The target is an HTH araC/xylS-type domain-containing protein from Paenibacillus.

Target sequence: MTGQSSLRRSIEQSVVPALSARDRFRLVIRYMEDNMGEKLTRQQLAGLLFLHPSYFNRAFKQVYGMSSIQMLRTLRLRRAVQLLEESDHTLEQIAAACGFGEANYFNKVFKERAGQTPGEYRNRMNLNRSVNE

Starting antibody Fv, numbered sequentially along each chain: VH: EVQLVESGGGLVQPGGSLRLSCAASGFSIEDFPIHWVRQAPGKGLEWVASIDVLFSLTYYADSVKGRFTISADTSKNTAYLQMNSLRAEDTAVYYCARPDNPDTKLGFAYWGQGTLVTVSS VL: DIQMTQSPSSLSASVGDRVTITCRASQSIGNSLAWYQQKPGKAPKLLIYSASTLQSGVPSRFSGSRSGTDFTLTISSLQPEDFATYYCQQDPNTRIITFGQGTKVEIK

This is the structural model for those sequences.
């Protein structure tokens, strides 16, 4: 499941890609979305497209305005927001499902980005929903 | 490449309204907070408003709260600043800006060229 | 509200001079401070964020430091392209962003 083959690397040296860079990177985004609960490395993500990691890093940032690892964190946070709003999952369950591991780390990362804890966010969204009903 | 392009500035009478646009390219506005910063002629920089689409968060400077509304249309990859009840002191060049990466709260690495709003009789 | 006092408002300097600009917060803001350069007719350019971290592509003659609520931008050896106006910026709680009043650096 997790190994990258030397065959992939050999192919990337000799083959002109059939898809645009944006279309190929959408495959990487989909992979991140489907597998965010697991540890994902830059090497694994570049390997999906048969690209050298340094070229992948530059090309990905040129297309999306951020590195692949920054994109992964953003996707994890977006999924966490969805779960906070749409489910009764505990913070521990959300942290594990989104790939943050433990709730303490999830709280830290979420607060750094959102300026509030996941619990505070959920309370704010629940209060807003009650007021609008 | 990352670009921000403001538009919608112009001459407007006191009490009037304008909507500014910040068209983004090279990234999705779903992923980065977007900020509006203005600069009156010969004056310093003043933060106006921010939107963080990911967390459904908006923030406003006290000087514009209740009169200005920041919003986003993700399908057009564009942020907006709706300015109502305009006053002479709102006259400024309006910039939109974004941090270098979505995790950086402070430090706007990318700026548009600015659009001039003149509020005058 | 947190106030930023930036000083001096202007200064005159020669190429090669060491230039120091100070921004003082009215209360603790941690390292939540950035520095910008702005030339006439242009948008601001980010120099430093998180008090001391140099933005990619910014020359190493620029540095930032913090002592309590006092923040300093230093240009170790002023170059001709460094004549501009400089601003500090804070956002200690992600709700209120404030810029300093600016420091104009002019050729002596």
């Amino acid at each position: 499941m997790t190994g990258q083959s030397s065959l992939r690397r050999s192919i990337e040296q000799s083959v002109v890609p059939a898809l645009s860079a944006r279309d190929r990177f959408r495959l990487v985004i989909r992979y991140m979305e489907d597998n965010m609960g697991e540890k994902l490395t830059r090497q694994q993500l570049a390997g999906l497209l048969f690209l050298h990691p340094s070229y992948f890093n530059r090309a990905f940032k040129q297309v999306y305005g951020m590195s692949s690892i920054q994109m992964l964190r953003t996707l994890r946070l977006r999924r966490a927001v969805q779960l906070l709003e749409e489910s009764d999952h505990t913070l521990e369950q959300i942290a594990a499902a989104c790939g943050f591991g433990e709730a303490n780390y999830f709280n830290k990362v979420f607060k750094e980005r959102a300026g509030q804890t996941p619990g505070e966010y959920r309370n704010r969204m629940n209060l807003n929903r009650s007021v609008n009903e | 490449e990352v670009q921000l392009v403001e538009s919608g500035g112009g001459l407007v009478q006191p009490g009037g309204s304008l909507r500014l646009s910040c068209a983004a390219s090279g990234f999705s506005i779903e992923d980065f907070p977007i900020h509006w910063v203005r600069q009156a002629p010969g004056k310093g920089l003043e933060w106006v408003a921010s939107i963080d689409v990911l967390f459904s968060l908006t923030y406003y400077a006290d000087s514009v709260k209740g009169r200005f509304t920041i919003s986003a249309d993700t399908s057009k990859n564009t942020a907006y600043l709706q300015m109502n009840s305009l006053r002479a002191e709102d006259t400024a060049v309006y910039y939109c800006a974004r941090p270098d990466n979505p995790d950086t709260k402070l430090g706007f690495a990318y700026w548009g060229q600015g659009t001039l709003v003149t509020v005058s009789s | 509200d947190i106030q930023m006092t930036q000083s001096p408002s202007s200064l005159s300097a020669s190429v090669g001079d060491r230039v120091t600009i100070t921004c003082r917060a009215s209360q603790s803001i941690g390292n939540s401070l950035a520095w910008y350069q702005q030339k006439p007719g242009k948008a601001p350019k980010l120099l430093i964020y998180s008090a001391s971290t140099l933005q990619s592509g910014v020359p190493s003659r620029f540095s930032g430091s913090r002592s309590g609520t006092d923040f300093t931008l230093t240009i170790s050896s002023l170059q001709p392209e460094d004549f501009a106006t400089y601003y500090c910026q804070q956002d200690p709680n992600t709700r209120i962003i404030t810029f300093g009043q600016g420091t104009k650096v002019e050729i002596k």

All structures and effects on binding here are a model's predictions, presumably reasonable but not measured.

Problem: With the starting design as the reference, how does heavy-chain F55R + P102W + K105Q fare? F55, in CDR-H2, nestles among target L77, V81, F110, R113, A114 and Y121. In CDR-H3, P102 contacts target M66 and R113, while K105 grazes E112 and R113.

Solution: The predicted loss is large, and the variant cannot be placed reliably. A charge in the mostly nonpolar pocket around F55 is a plausible cause, as is bulk at 102.

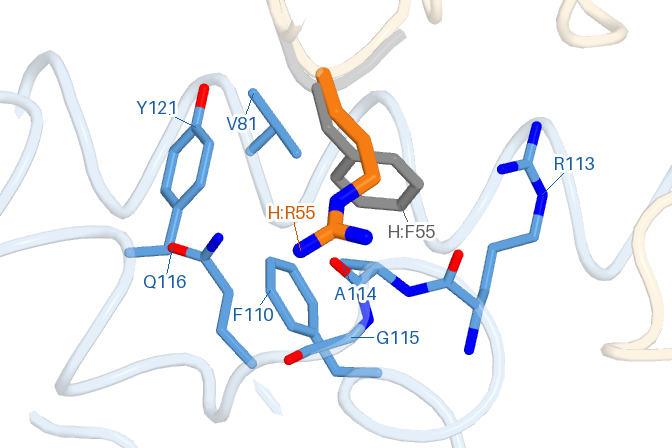
Heavy-chain F55R is overlaid on the earlier pose near target V81, F110 and R113, with the old side chain gray, the new one orange and target residues blue. These views use one predicted model apiece and draw its polar contacts as dashes; a bond that most other predictions lack is treated as absent in the text.

Problem: What follows from heavy-chain S28N + S56R + L57Q? S28 has no lasting contact, S56 makes a backbone hydrogen bond to target R124, and L57 rests against target A114 and R124.

Solution: Predicted affinity increases, and this variant becomes the reference. R56 adds a salt bridge to target E85, Q57 hydrogen-bonds to the A114 backbone, and N28 brushes Y64. The new charge pair probably helps, though its share is not isolated.

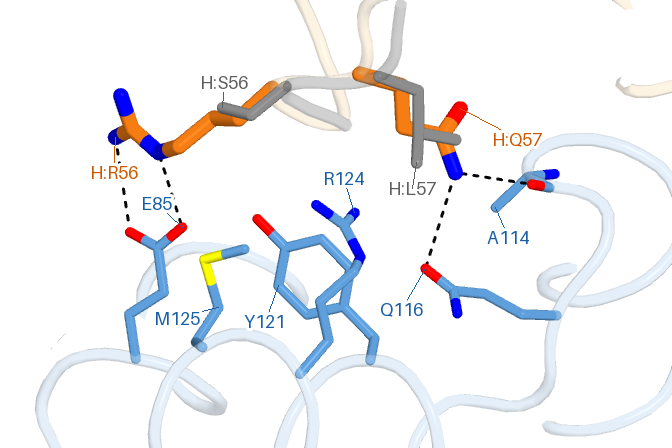
Heavy-chain S56R + L57Q is shown with target E85, A114 and R124.

Problem: Consider heavy-chain F55L + Q57R + Y59K. F55 fills its pocket, Q57 bonds to the target A114 backbone, and Y59 has no stable partner. What happens?

Solution: The variant underperforms badly in silico, and its pose shifts. L55 retains only target R113 and A114, R57 sits near the like-charged R124, and K59 finds no partner. An underfilled pocket and repulsion may both contribute.

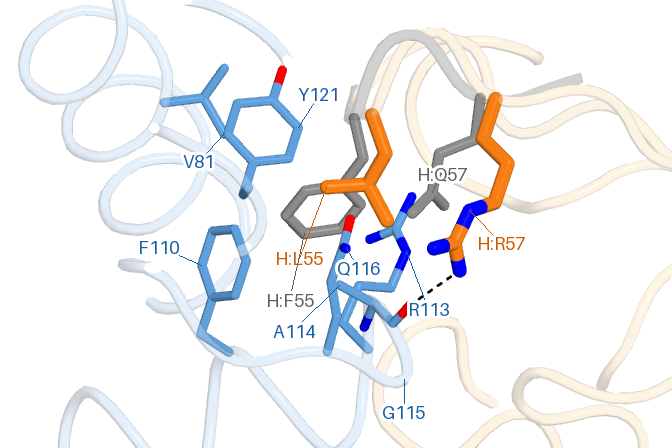
Heavy-chain F55L + Q57R is shown with target V81, F110, R113 and A114.

Problem: How does heavy-chain D31Y + F55M + K105R compare? D31, in CDR-H1, contacts target M66 and T74 and pairs with R78. F55 occupies the pocket, and K105 has no persistent contact here.

Solution: The calculation favors this variant, making it the reference. Y31 gives up the salt bridge but covers target M66, M71 and T74, with a backbone hydrogen bond to R113. M55 contacts target V81, F110 and R113 and makes a backbone hydrogen bond to Y121, while R105 skims E112 and R113. Tyrosine likely suits the methionine-rich patch, and flexible methionine may reach where leucine did not.

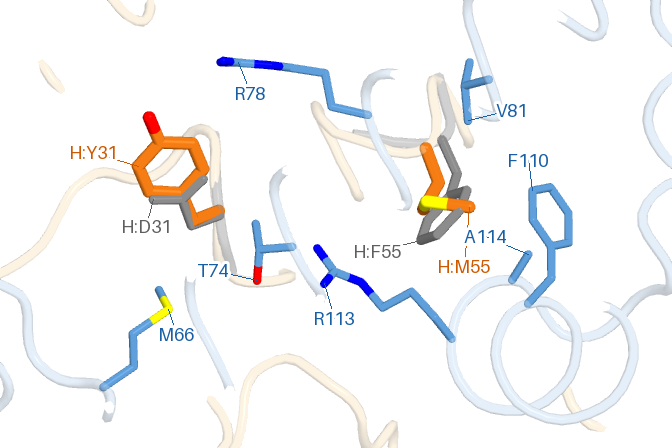
Heavy-chain F55M + D31Y is shown with target M66, T74, V81 and F110.

Problem: What is the effect of heavy-chain D103E + light-chain R95L? D103 forms a salt bridge with target R73, and R95, in CDR-L3, lies near the like-charged target R124.

Solution: Predicted affinity is essentially unchanged, so the reference stays. E103 keeps the bridge and adds target Q70, while L95 meets G115. Either acid seems to serve at 103, and removing the like charge brings no evident benefit.

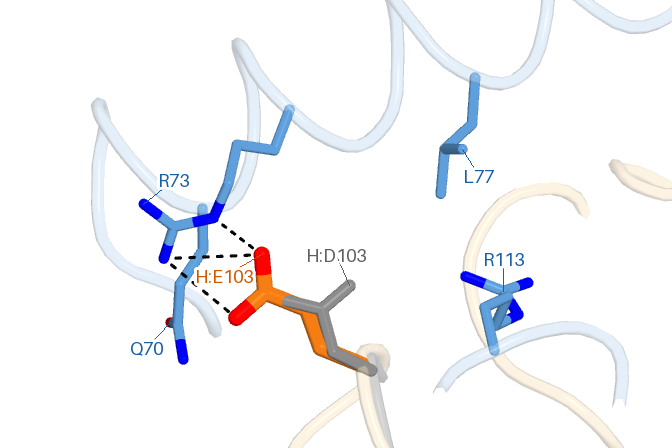
Heavy-chain D103E is shown with target Q70 and R73.

Problem: What does heavy-chain Y31W + P102L do? Y31 covers target M66, M71 and T74, and P102 also touches M66. Both make backbone hydrogen bonds to target R113.

Solution: The pair is computed to be strongly unfavorable, with no dependable binding arrangement. Tryptophan may be too large, or CDR-H3 may need proline to hold its shape.

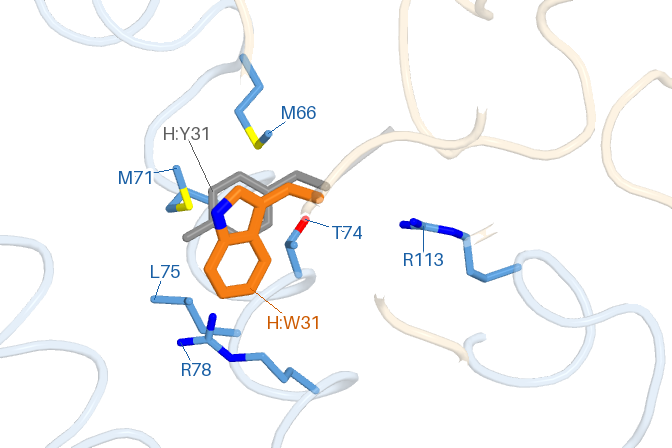
Heavy-chain Y31W is overlaid on the earlier pose near target M66, M71 and T74.

Problem: Take heavy-chain Y31G + D52E + D100G. Y31 lies on the target's methionine patch, D52 pairs with target R113, and D100 grazes G65. What is the result?

Solution: Predicted affinity decreases sharply, and the antibody adopts a different pose. G31 only brushes target M66, E52 pairs with R78 instead, and G100 has no lasting contact. Losing the ring and lengthening the acid could each unsettle the fit.

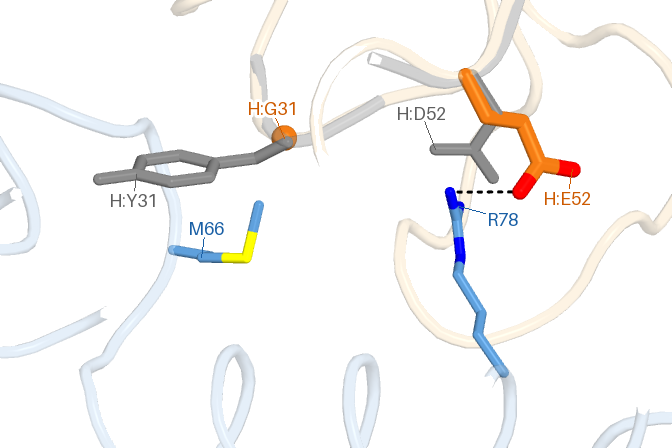
Heavy-chain Y31G + D52E is shown near target M66 and R78, with the old binder overlaid on the new pose.

Problem: How does heavy-chain L54Y + Y59W + light-chain T94Y perform? L54 contacts target T74, R78 and R113, and Y59 skims A114 and Q116. T94 hydrogen-bonds to the target G115 backbone.

Solution: The calculation strongly disfavors it. Y54 trades target R113 for L75, W59 rests on A114, and Y94 spreads over K111, E112 and G115 without the hydrogen bond. Heavy-chain M55 loses its bond to target Y121, and R56 approaches the like-charged R78, suggesting that the added bulk displaces CDR-H2.

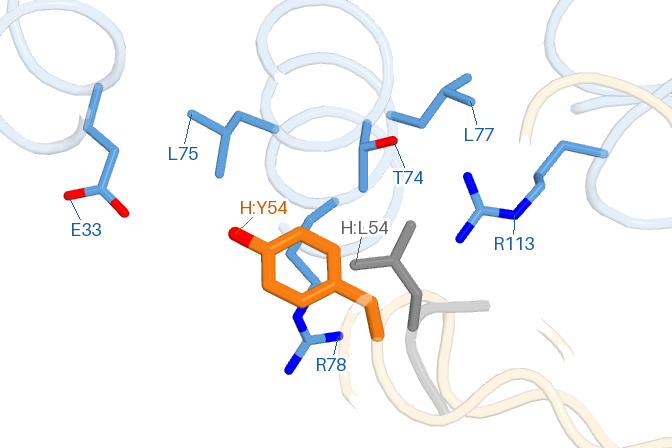
Heavy-chain L54Y is shown with target T74, L75, R78 and R113.

Problem: What comes of heavy-chain R56S + Q57Y? R56 lies against target V81 and pairs with E85, while Q57 bonds to the A114 backbone.

Solution: A large predicted loss results. Y57 contacts target A114 and Y121 and hydrogen-bonds to Q116 and R124, but S56 has no stable contact and heavy-chain M55 loses its bond to target Y121. The tyrosine's contacts apparently cannot make up for the missing bonds.

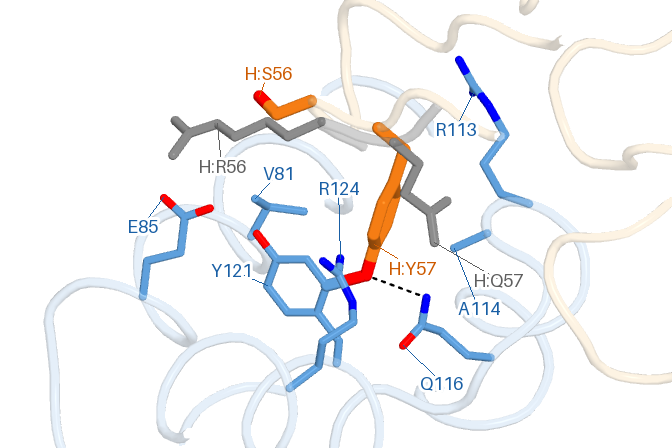
Heavy-chain Q57Y + R56S is shown with target E85, Q116, Y121 and R124.

Problem: Where does heavy-chain F32T + R56N + D103E land? F32 touches target M66, R56 pairs with E85, and D103 pairs with R73.

Solution: It underperforms by a wide margin in silico. E103 keeps its bridge, but T32 and N56 make only glancing contacts, and heavy-chain Y31 leaves target M66. Since D103E was tolerated earlier, the other replacements are likelier causes.

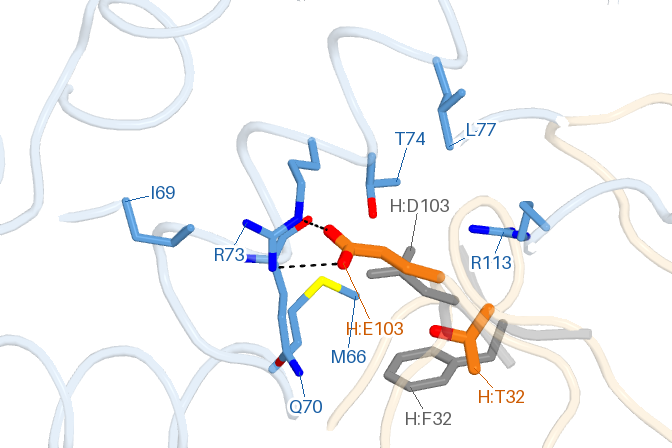
Heavy-chain D103E + F32T is shown with target M66, Q70, R73 and R113.

Problem: What about heavy-chain L54F + M55T + R105E? L54 contacts target T74, R78 and R113, M55 fills the pocket at V81 and F110, and R105 grazes E112 and R113.

Solution: The combination is computed to be highly unfavorable, and its placement is uncertain. Phenylalanine may crowd position 54, threonine is probably too short for the pocket, and glutamate could repel target E112.

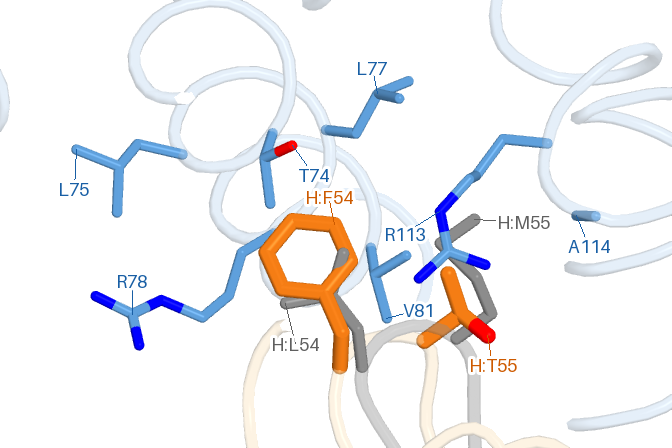
Heavy-chain L54F + M55T is overlaid on the earlier pose near target T74, L77, R78 and V81.

Problem: How does heavy-chain L54V + light-chain S32Y fare? L54 sits against target T74, R78 and R113, while S32, in CDR-L1, has no lasting contact.

Solution: This is a predicted gain, and both replacements enter the reference. V54 keeps those contacts and adds target L77, which heavy-chain M55 now also reaches. Light-chain Y32 leans on target E112 and hydrogen-bonds to it. The smaller valine may let CDR-H2 settle while tyrosine extends the interface, but their contributions cannot be separated.

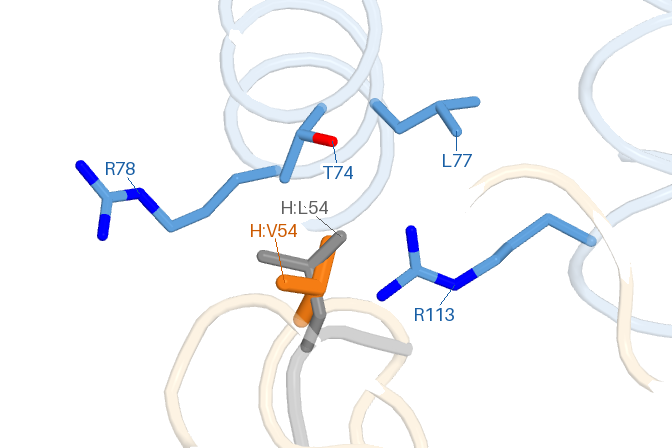
Heavy-chain L54V is shown with target T74, L77, R78 and R113.

Problem: What follows from light-chain N93D + R95E? N93 has no stable partner, and R95 lies near target R124.

Solution: The calculation shows no clear preference, and the reference stands. D93 pairs with target K111 and E95 with R124, but light-chain Y32 loses its hydrogen bond to target E112. That loss may offset the new bridges, or they may be too exposed to add much.

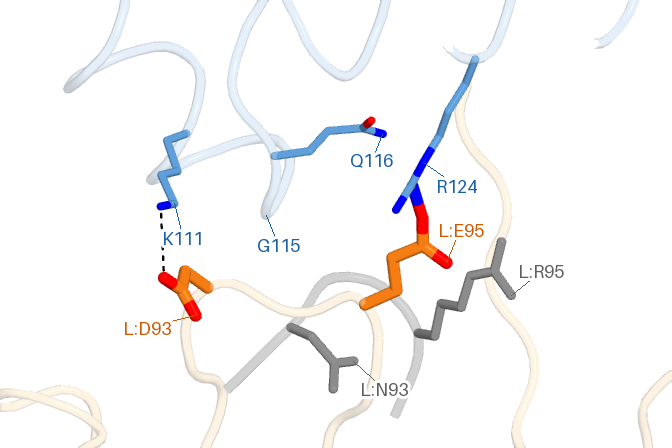
Light-chain R95E + N93D is shown with target K111 and R124.

Problem: What does heavy-chain F32L + D103L do? F32 contacts target G65 and M66. D103 pairs with target R73 and shares a backbone hydrogen bond with R113.

Solution: Predicted affinity decreases steeply. L32 loses steady contact, and L103 meets target L77 and R113 but cannot form the salt bridge. Heavy-chain Y31 also leaves target M66, as it did in the F32T variant, so F32 may support its neighbor.

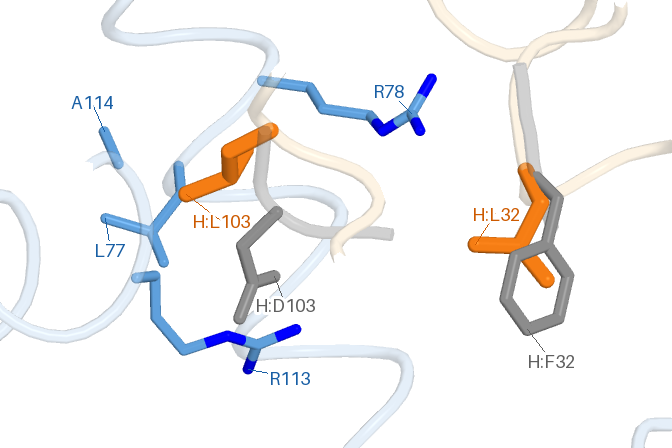
Heavy-chain D103L + F32L is shown near target L77 and R113, with the old binder overlaid on the new pose.

Problem: How does heavy-chain T104N + light-chain T94I compare? T104 touches target E112, and T94 now only skims A114, G115 and Q116.

Solution: The variant is about level in silico and is not kept. N104 loses its contact, I94 settles on target G115, and heavy-chain D103 gains a bridge to target R113. These changes may be minor or may cancel.

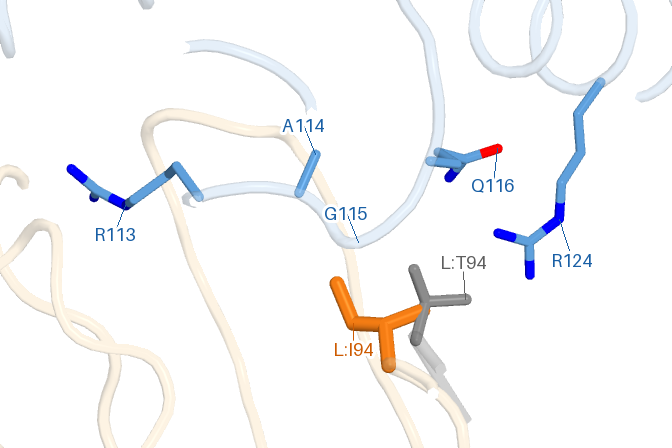
Light-chain T94I is shown with target A114, G115 and Q116.

Problem: What is the effect of heavy-chain D52G + Y59R? D52 pairs with target R113, and Y59 brushes A114, Q116 and R124.

Solution: The predicted loss is large. Neither new residue holds a contact, although heavy-chain D103 picks up a bridge to target R113. Losing the D52 charge pair is a likely cause, but Y59R may contribute.

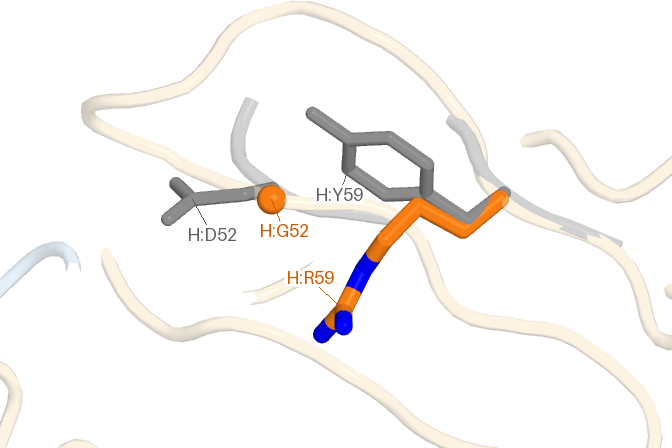
Heavy-chain Y59R + D52G is shown with the old binder overlaid on the new pose and no target residue close enough to draw.

The best design overall carries heavy-chain S28N + D31Y + L54V + F55M + S56R + L57Q + K105R and light-chain S32Y. It far outperforms the start in silico, with a confidently predicted interface.

Final sequence: VH: EVQLVESGGGLVQPGGSLRLSCAASGFNIEYFPIHWVRQAPGKGLEWVASIDVVMRQTYYADSVKGRFTISADTSKNTAYLQMNSLRAEDTAVYYCARPDNPDTRLGFAYWGQGTLVTVSS VL: DIQMTQSPSSLSASVGDRVTITCRASQSIGNYLAWYQQKPGKAPKLLIYSASTLQSGVPSRFSGSRSGTDFTLTISSLQPEDFATYYCQQDPNTRIITFGQGTKVEIK

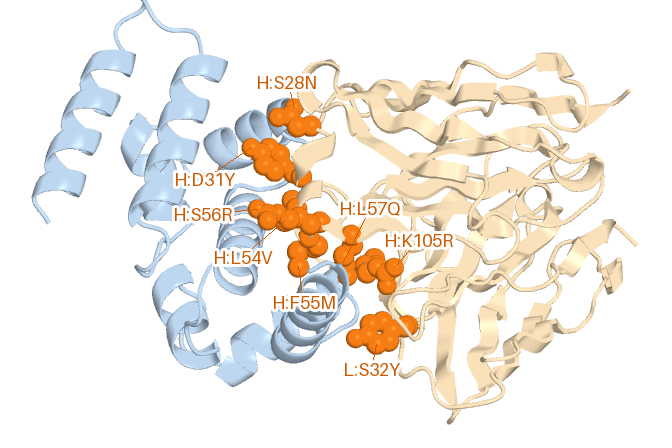
The final complex shows the target in pale blue, the binder in pale orange and side chains that differ from the start as orange spheres.

For this target, the predictions favor closely fitted nonpolar contacts flanked by charge pairs, mostly from the heavy chain. Heavy-chain 55 suits methionine or phenylalanine in the pocket formed by target L77, V81, F110 and R113, beside a compact aliphatic residue such as valine at 54. Heavy-chain Y31, F32 and P102 cover the patch around target M66.

The favored charges are heavy-chain D52 against target R113, heavy-chain R56 against target E85, and either acid at heavy-chain 103 against target R73. Heavy-chain E30 also pairs with target R78, though it is never varied. Light-chain Y32 adds a hydrogen bond to target E112, while variants changing light-chain 93 to 95 bring no predicted gain.

In the heavy chain, the calculation disfavors variants with rings at 54; charged, shorter or branched aliphatic replacements at 55; glycine or tryptophan at 31; or arginine or tyrosine at 57. It also disfavors those that replace F32, D52, R56, Y59 or P102, or remove the acid at 103. Because every variant combines replacements, these preferences remain inferences.